# An antibody interface on a fungal HMA domain

The site on this fungal HMA domain-containing protein posed a problem of charge. Its helices carried lysines, arginine and glutamate beside a strand, so a binder had to replace the water around these groups with suitable partners while fitting the nonpolar surface between them. All structures and binding effects described here were computed, and only experiment could confirm them.

Target sequence: MSEQPSQFKFEVAMSCSGCSGAVERALKKQEGVTNVEISLESQTVLVSAIAPATFEVVKEKIAKTGKEIKKSEIVDQVA

Starting antibody Fv: VH: QVQLQESGPGLVKPSQTLSLTCTVSGYSSTSMYFFNWIRQHPGKGLEWIGYINNSGNTYYNPSLKSRVTISRDTSKNQFSLKLSSVTAADTAVYYCARDSAKDFYWGQGTLVTVSS VL: DVVMTQSPLSLPVTLGQPASISCRSSQSLFGFDIDEYLEWFQQRPGQSPRLLIYGASNRASGVPDRFSGSGSGTDFTLKISRVEAEDVGVYYCYQEGDYLGTFGQGTKLEIK

Here is the predicted structure of the unmutated complex.
């Protein structure tokens, strides 16, 4: 049985589709990430993840894109 | 285990729209995927056309962007390519492909000929 | 746009000898190394391509250990330690880090 995904929310400085595309491609490369929803309008990245993609692992993967993370949190609601 | 199969007409007339569908089967997965279209002109190398991701966002080769639409039908596990205003220069083997963190699976390819 | 340039474009090799294929990108992807997003594909005659190397240096599942990848920044190399007859085909590098995918021109490996 697969785990229930955890959800992580990030506010990331993204001014164009190139920026959001870079974040999406980086997260595609992270094992355990099962879904990504990005809004350029609200500058948010919502990540659904299972092991081994923990909150800190995902946060670091986004940070390595060079895009500034303004806020980050673990979302405790069920999707 | 994962299988991709291209389908669509093998012959398209100039100025018409080339339309292909890729059916993805044979797996259950928890990974994020990008769904690509890639083509290979006769005797030439590979040219990336574009992809659509799980969220429905599309990204296209700038040289083709004005003529390309990639879309998904998630209820049928399908994604599609439309390339408008084709010419003989669009004759190629068209591949669909799905990539993720550690893999990149290709369909068998389908030849599309653009000819009167 | 990122341009991927392979050399050589044609590579005749004696069976059992090593082979080396170079791939260079025209730029680092927006200040990041593209090695995490660099792949190598093999296309045997008459077949679809298959993934050999992902992330510049990781062998894909089922790929023999005679294949290896290396490099970072803008310069990447695919090596075959001992070429076998089944290795005939065209090899492509591919980058996907700039959200736009780009292939190299291909290197045709032949047994001489």
């Amino acid at each position: 049985m697969s785990e229930q995904p955890s959800q992580f929310k990030f506010e990331v400085a993204m001014s164009c589709s190139g920026c959001s595309g870079a974040v999406e491609r980086a997260l595609k490369k992270q094992e355990g990430v099962t879904n990504v929803e990005i809004s350029l309008e609200s500058q948010t990245v919502l990540v659904s993840a299972i092991a081994p993609a923990t909150f800190e692992v995902v946060k670091e993967k986004i940070a390595k894109t060079g895009k500034e993370i303004k806020k980050s949190e673990i979302v405790d609601q069920v999707a | 285990q994962v299988q991709l199969q291209e389908s669509g007409p093998g012959l398209v007339k100039p100025s018409q729209t080339l339309s292909l569908t890729c059916t993805v089967s044979g797996y259950s997965s928890t990974s994020m995927y990008f769904f690509n279209w890639i083509r290979q002109h006769p005797g030439k190398g590979l040219e990336w056309i574009g992809y659509i991701n799980n969220s429905g966002n599309t990204y296209y080769n700038p040289s083709l962007k004005s003529r390309v639409t990639i879309s998904r039908d998630t209820s049928k596990n399908q994604f599609s390519l439309k390339l408008s205003s084709v010419t003989a220069a669009d004759t190629a083997v068209y591949y669909c492909a799905r990539d993720s963190a550690k893999d990149f699976y290709w369909g068998q390819g389908t030849l599309v000929t653009v000819s009167s | 746009d990122v341009v991927m340039t392979q050399s050589p474009l044609s590579l005749p090799v004696t069976l059992g000898q090593p082979a080396s294929i170079s791939c260079r990108s025209s730029q680092s992807l927006f200040g990041f190394d593209i090695d995490e997003y660099l792949e190598w594909f093999q296309q045997r005659p008459g077949q679809s391509p298959r993934l050999l190397i992902y992330g510049a240096s990781n062998r894909a599942s089922g790929v023999p250990d005679r294949f290896s990848g290396s490099g970072s920044g803008t310069d990447f190399t695919l090596k075959i330690s001992r070429v076998e007859a089944e290795d005939v085909g065209v090899y492509y590098c591919y980058q996907e880090g700039d959200y736009l995918g780009t292939f190299g021109q291909g290197t045709k490996l032949e047994i001489k």

Numbering is sequential along each chain. Binder residues are labelled heavy or light, and all others belong to the target. Each round was compared with the parent, the best design up to that point.

## The CDR3 loops at K28 and K29

Round 1 introduced light F32T/E96Y, and predicted binding was reduced. Light E96 had formed salt bridges with K28 and K29, whereas tyrosine offered packing and a hydrogen bond to K28. Threonine largely gave up the contact of light F32 with K64, and light E39 lost its bridge to K29. Poorer charge pairing probably contributed.

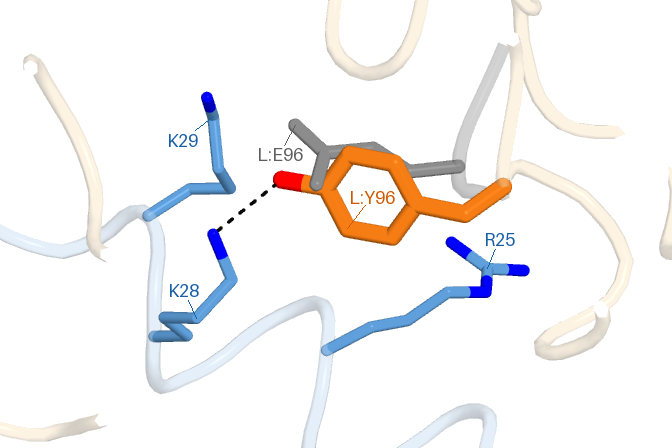
Light E96Y beside target R25, K28 and K29, with the old side chain gray, the new one orange and target residues blue. Each close-up shows one of several predicted models, with close polar atoms joined by dashes; only those that persist from model to model count as bonds in the text.

In round 2, heavy D99G/S100Q ranked far worse. Heavy D99 had paired with K28, which heavy S100 only grazed. The variant could not be placed reliably, so blaming the missing carboxylate or a more flexible loop remained conjecture.

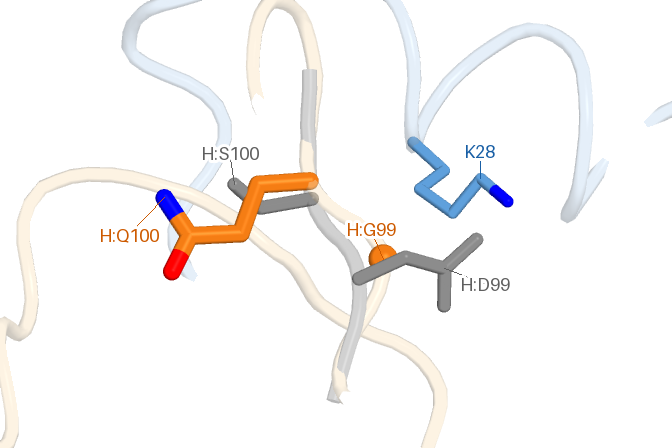
Heavy D99G/S100Q near target K28.

## CDR-H1 at the strand and the light-chain flank

Round 3, heavy T30R/M32Y with light Y37F, was predicted to strengthen binding and became the parent. Heavy Y32 extended methionine's contacts with K28, V33 and V36 to T34 and N35, and hydrogen-bonded to E24 and the V33 backbone. Heavy R30 reached beyond threonine to pair with E3 and touch I50. Light F37 still lay against A26 and K29 without the hydroxyl. The broader heavy-chain coverage plausibly helped, although no substitution was isolated.

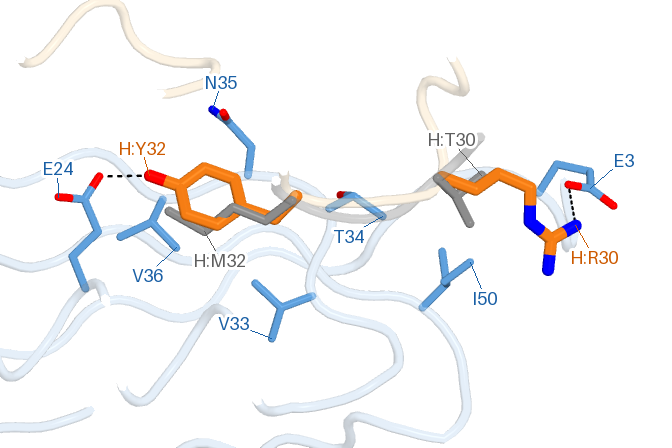
Heavy T30R/M32Y with target E3, E24, V33 to V36 and I50.

With heavy Y32R/F34L in round 4, predicted affinity was much lower. Arginine formed a salt bridge with E24 but left K28. Leucine retained only K28 from the E24, R25 and K28 surface that heavy F34 had covered. A new charge pair apparently could not replace the aromatic packing.

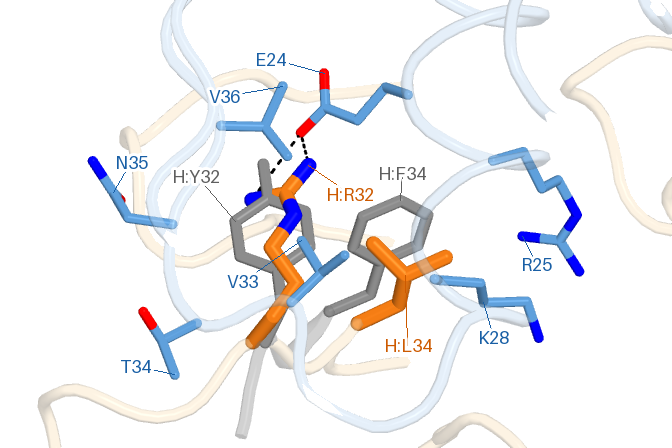
Heavy Y32R/F34L against target E24, R25, K28 and V33 to V36.

Round 5 combined heavy R30N with light F30Y/E39H and ranked worse. Asparagine relinquished E3 and I50, while histidine reduced the salt bridge with K29 to a hydrogen bond. Light Y30 kept A22 but exchanged T65 for G18. The lost charge pairs offered the simplest explanation.

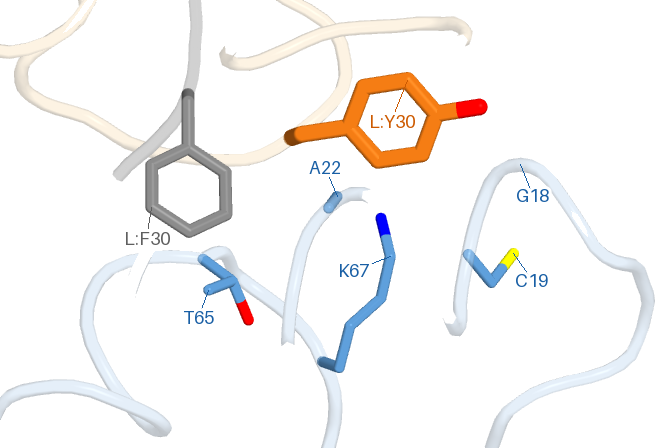
Light F30Y near target G18, A22 and T65, with the old binder laid onto the new pose.

The round 6 variant, heavy K102N with light E36Y/F37E, was less likely to bind, by the model. The salt bridges from heavy K102 to E31 and light E36 to K61 disappeared, and the binder shifted. Despite its complementary charge, light E37 scarcely reached K29 and did not reproduce the ring's packing on A26.

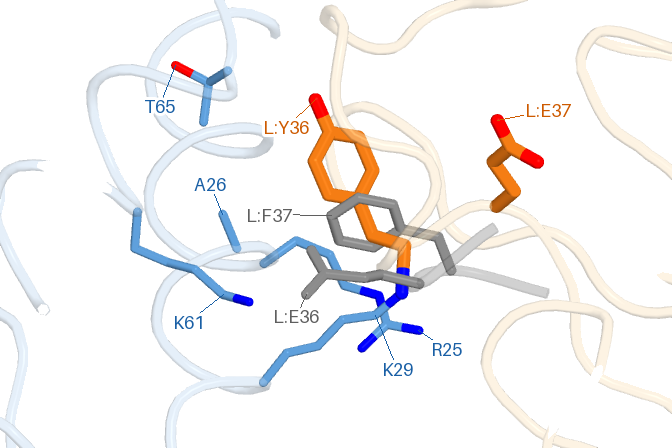
Light E36Y/F37E near target A26, K29 and K61.

In round 7, heavy S31G with light D98L improved predicted binding, and both were carried forward. Heavy G31, like serine, only brushed V33 and T34. Light L98 kept the backbone hydrogen bond to R25 but gave up aspartate's bridge to K67. Heavy N57 gained a hydrogen bond to E24 as heavy Y32 lost its own. The contacts did not clearly explain the improvement.

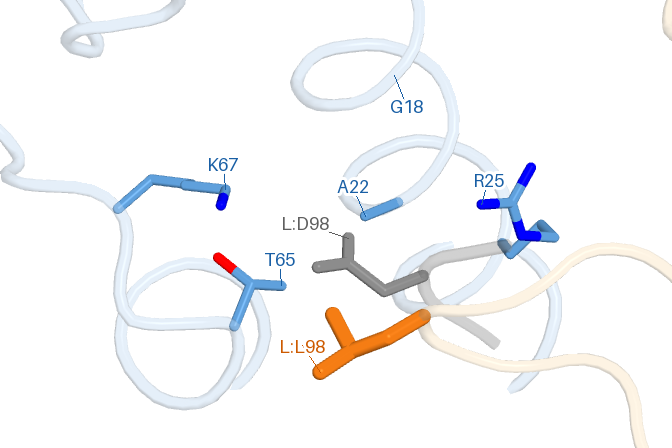
Light D98L near target R25 and K67.

Round 8 paired heavy Y32R with light F37L and was predicted to weaken binding sharply. Arginine bonded to the L27 backbone but abandoned K28, T34 and N35, while leucine moved from A26 toward R25. Heavy S55 and N57 also lost their hydrogen bonds to V36 and E24, suggesting that the disturbance spread into CDR-H2.

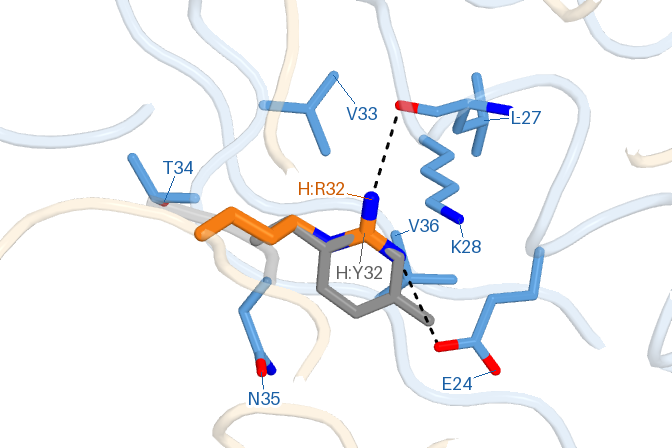
Heavy Y32R among target E24, L27, K28 and V33 to V36.

## The helix face around E24 and R25

Heavy Y51R/N57D/Y59H, in round 9, ranked far worse. Heavy Y51 and N57 had hydrogen-bonded to R25 and E24, respectively. Their replacements put positive charge beside R25 and negative charge beside E24, probably causing repulsion. Histidine also failed to maintain the contacts of heavy Y59 with G21 and E24.

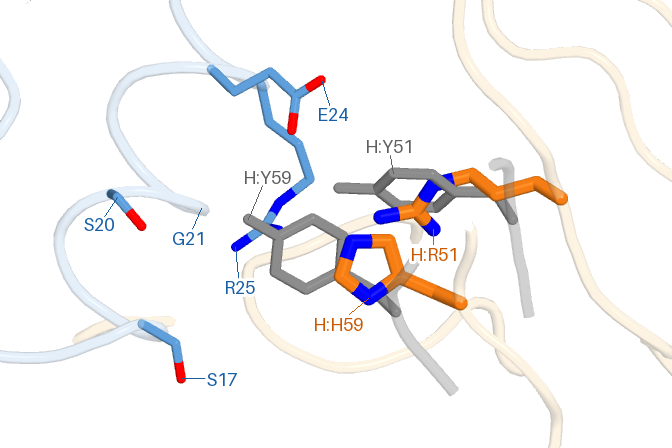
Heavy Y51R/Y59H facing target G21, E24 and R25.

Predicted binding was also greatly reduced in round 10, with heavy Y32P/Y51W/Y59R. Proline no longer covered T34 and N35, heavy R59 found no lasting partner, and the binder shifted. Tryptophan hardly met R25, hinting that aromatic character alone was insufficient at heavy 51.

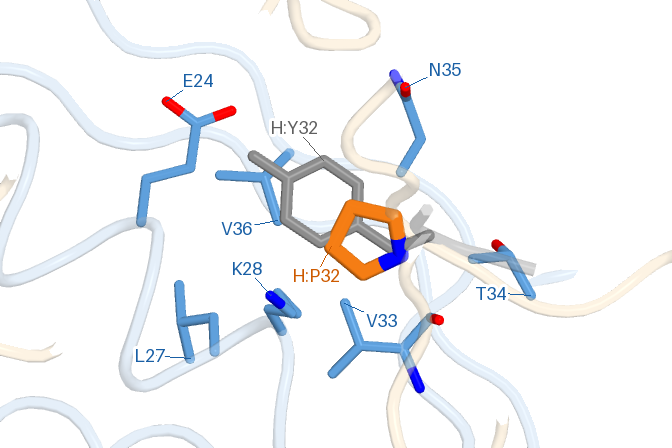
Heavy Y32P beside target K28 and V33 to V36.

Round 11, heavy Y51S with light L100V, gave much lower predicted affinity. Serine lost both the packing and the hydrogen bond that tyrosine had made with R25. Light L100 had only grazed that arginine before valine withdrew from it, so the missing tyrosine seemed the likelier cause.

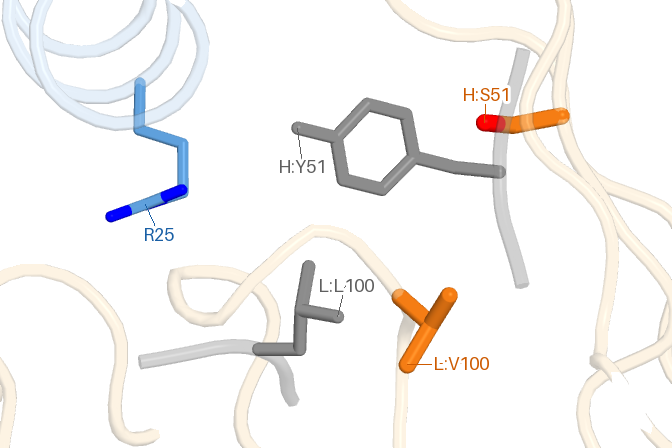
Heavy Y51S and light L100V near target R25.

In round 12, heavy A101Q with light L100D was far less likely to bind, by the model. Glutamine reached E31 and the K29 backbone, but alanine's main-chain hydrogen bond with K28 was lost. Light D100 made no salt bridge with nearby R25. The larger heavy-chain residue may have displaced CDR-H3, since heavy D99 also stopped packing against K28.

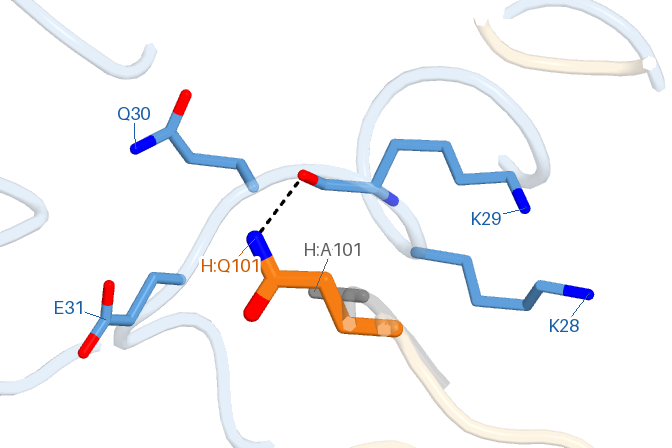
Heavy A101Q beside target K28, K29 and E31.

Heavy N53A with light E96D left predicted binding essentially unchanged in round 13, and the parent was retained. Alanine gave up the hydrogen bond to E24, while aspartate kept the bridge to K28 and added K29 and a backbone bond to R25. These effects may have cancelled, or both positions may have been tolerant.

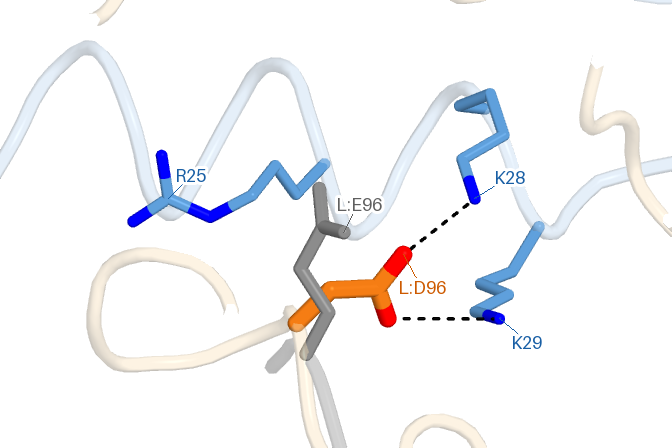
Light E96D with target R25, K28 and K29.

## Between helix and strand, and the outer lysines

Round 14 brought heavy Y32S with light D33K, and predicted affinity was far lower. Serine left most of tyrosine's footprint on K28 and the strand uncovered. Lysine removed the salt bridge from light D33 to K64, offering a like charge instead. Either loss could have mattered.

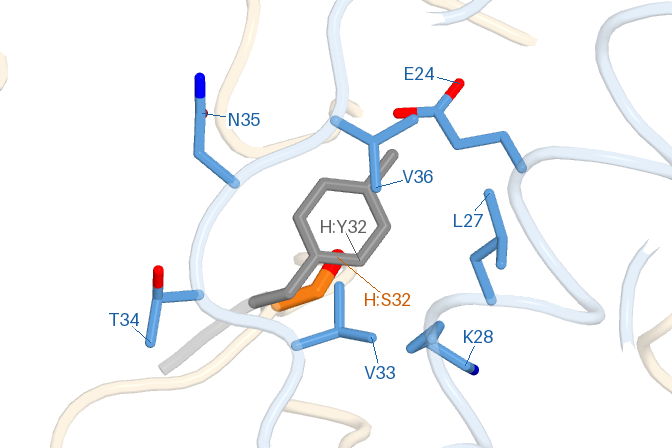
Heavy Y32S near target K28 and V33 to V36.

Heavy Y32K with light F32H/E39Y ranked far worse in round 15. The replaced residues had covered K28 and the strand, touched T65 and paired with K29, respectively. No dependable binding geometry emerged, so the new contacts could not be interpreted.

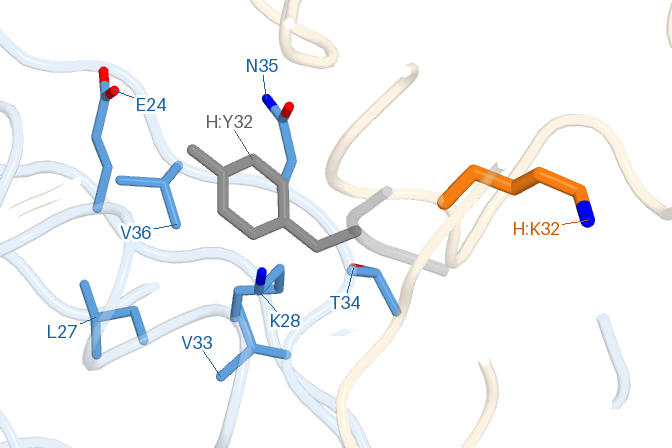
Heavy Y32K near target K28 and V33 to V36, with the variant laid onto the earlier design's pose.

Round 16, heavy N53S/N54T, was more likely to bind, by the model, and became the parent. Serine preserved the hydrogen bond to E24, while threonine only skimmed T34 and N35. Heavy Y32 gained hydrogen bonds to E24 and the V36 backbone, although heavy Y59 lost its bond to E24. The more compact side chains may have let neighbouring residues settle closer.

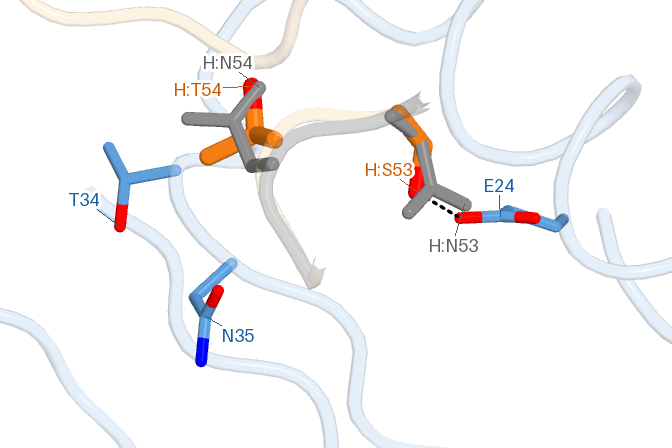
Heavy N53S/N54T beside target E24, T34 and N35.

In round 17, heavy F34P with light D33S/L100N was predicted to weaken binding greatly. Proline, like leucine earlier, kept K28 but lost E24 and R25. Serine surrendered the bridge to K64, and asparagine stayed marginal to R25. Backbone bonds to target V36 and K28 also disappeared, consistent with poorer seating of the heavy chain.

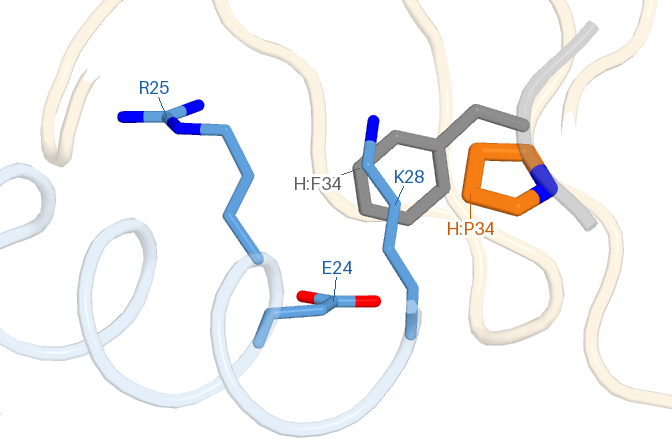
Heavy F34P facing target E24, R25 and K28.

Round 18 introduced heavy Y32W/Y51T, and predicted binding was strongly reduced. Tryptophan packed broadly and reached L27, but lost tyrosine's hydrogen bonds to E24, V33 and V36. Threonine scarcely contacted R25. Bulk alone seemed inadequate at heavy 32, though the change at heavy 51 confounded that reading.

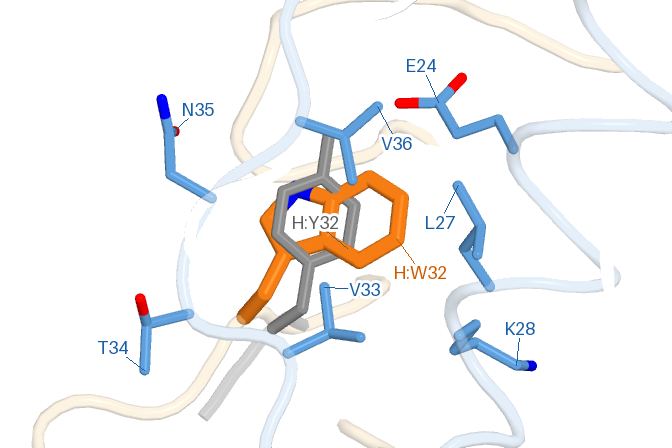
Heavy Y32W among target E24, L27, K28 and V33 to V36.

## What the target favored

The best design came from round 16 and carried heavy T30R/S31G/M32Y/N53S/N54T with light Y37F/D98L. It ranked far better than the start, with a confidently modelled interface.

Its sequence: VH: QVQLQESGPGLVKPSQTLSLTCTVSGYSSRGYYFFNWIRQHPGKGLEWIGYISTSGNTYYNPSLKSRVTISRDTSKNQFSLKLSSVTAADTAVYYCARDSAKDFYWGQGTLVTVSS VL: DVVMTQSPLSLPVTLGQPASISCRSSQSLFGFDIDEFLEWFQQRPGQSPRLLIYGASNRASGVPDRFSGSGSGTDFTLKISRVEAEDVGVYYCYQEGLYLGTFGQGTKLEIK

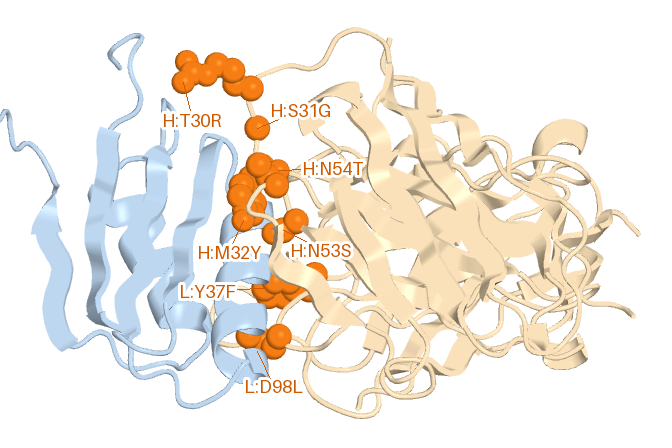
The final complex, with the target pale blue, the binder pale orange and side chains differing from the start shown as orange spheres.

The predictions favored an aromatic core: tyrosine at heavy 32 between helix and strand, phenylalanine at heavy 34 across E24, R25 and K28, and tyrosines at heavy 51 and 59 against R25 and G21. Light F37 covered A26 and K29. Neutral polar groups at heavy 53, 55 and 57 suited E24 and the strand edge, while a small heavy A101 accompanied backbone bonding to K28.

Around this core, the predictions favored complementary charges. Acids at heavy 99 and light 39, 33 and 36 met K28, K29, K64 and K61, respectively, and either acid was tolerated at light 96. Heavy K102 met E31, and heavy R30 reached the E3 backbone. The bridge to K67 appeared dispensable.

Because substitutions came in groups, these individual preferences remained inferences. Taken together, the predictions argued against replacing the core aromatics, even with tryptophan, against stripping the acids from the lysine-facing loops, and against placing like charges beside E24, R25 or K64.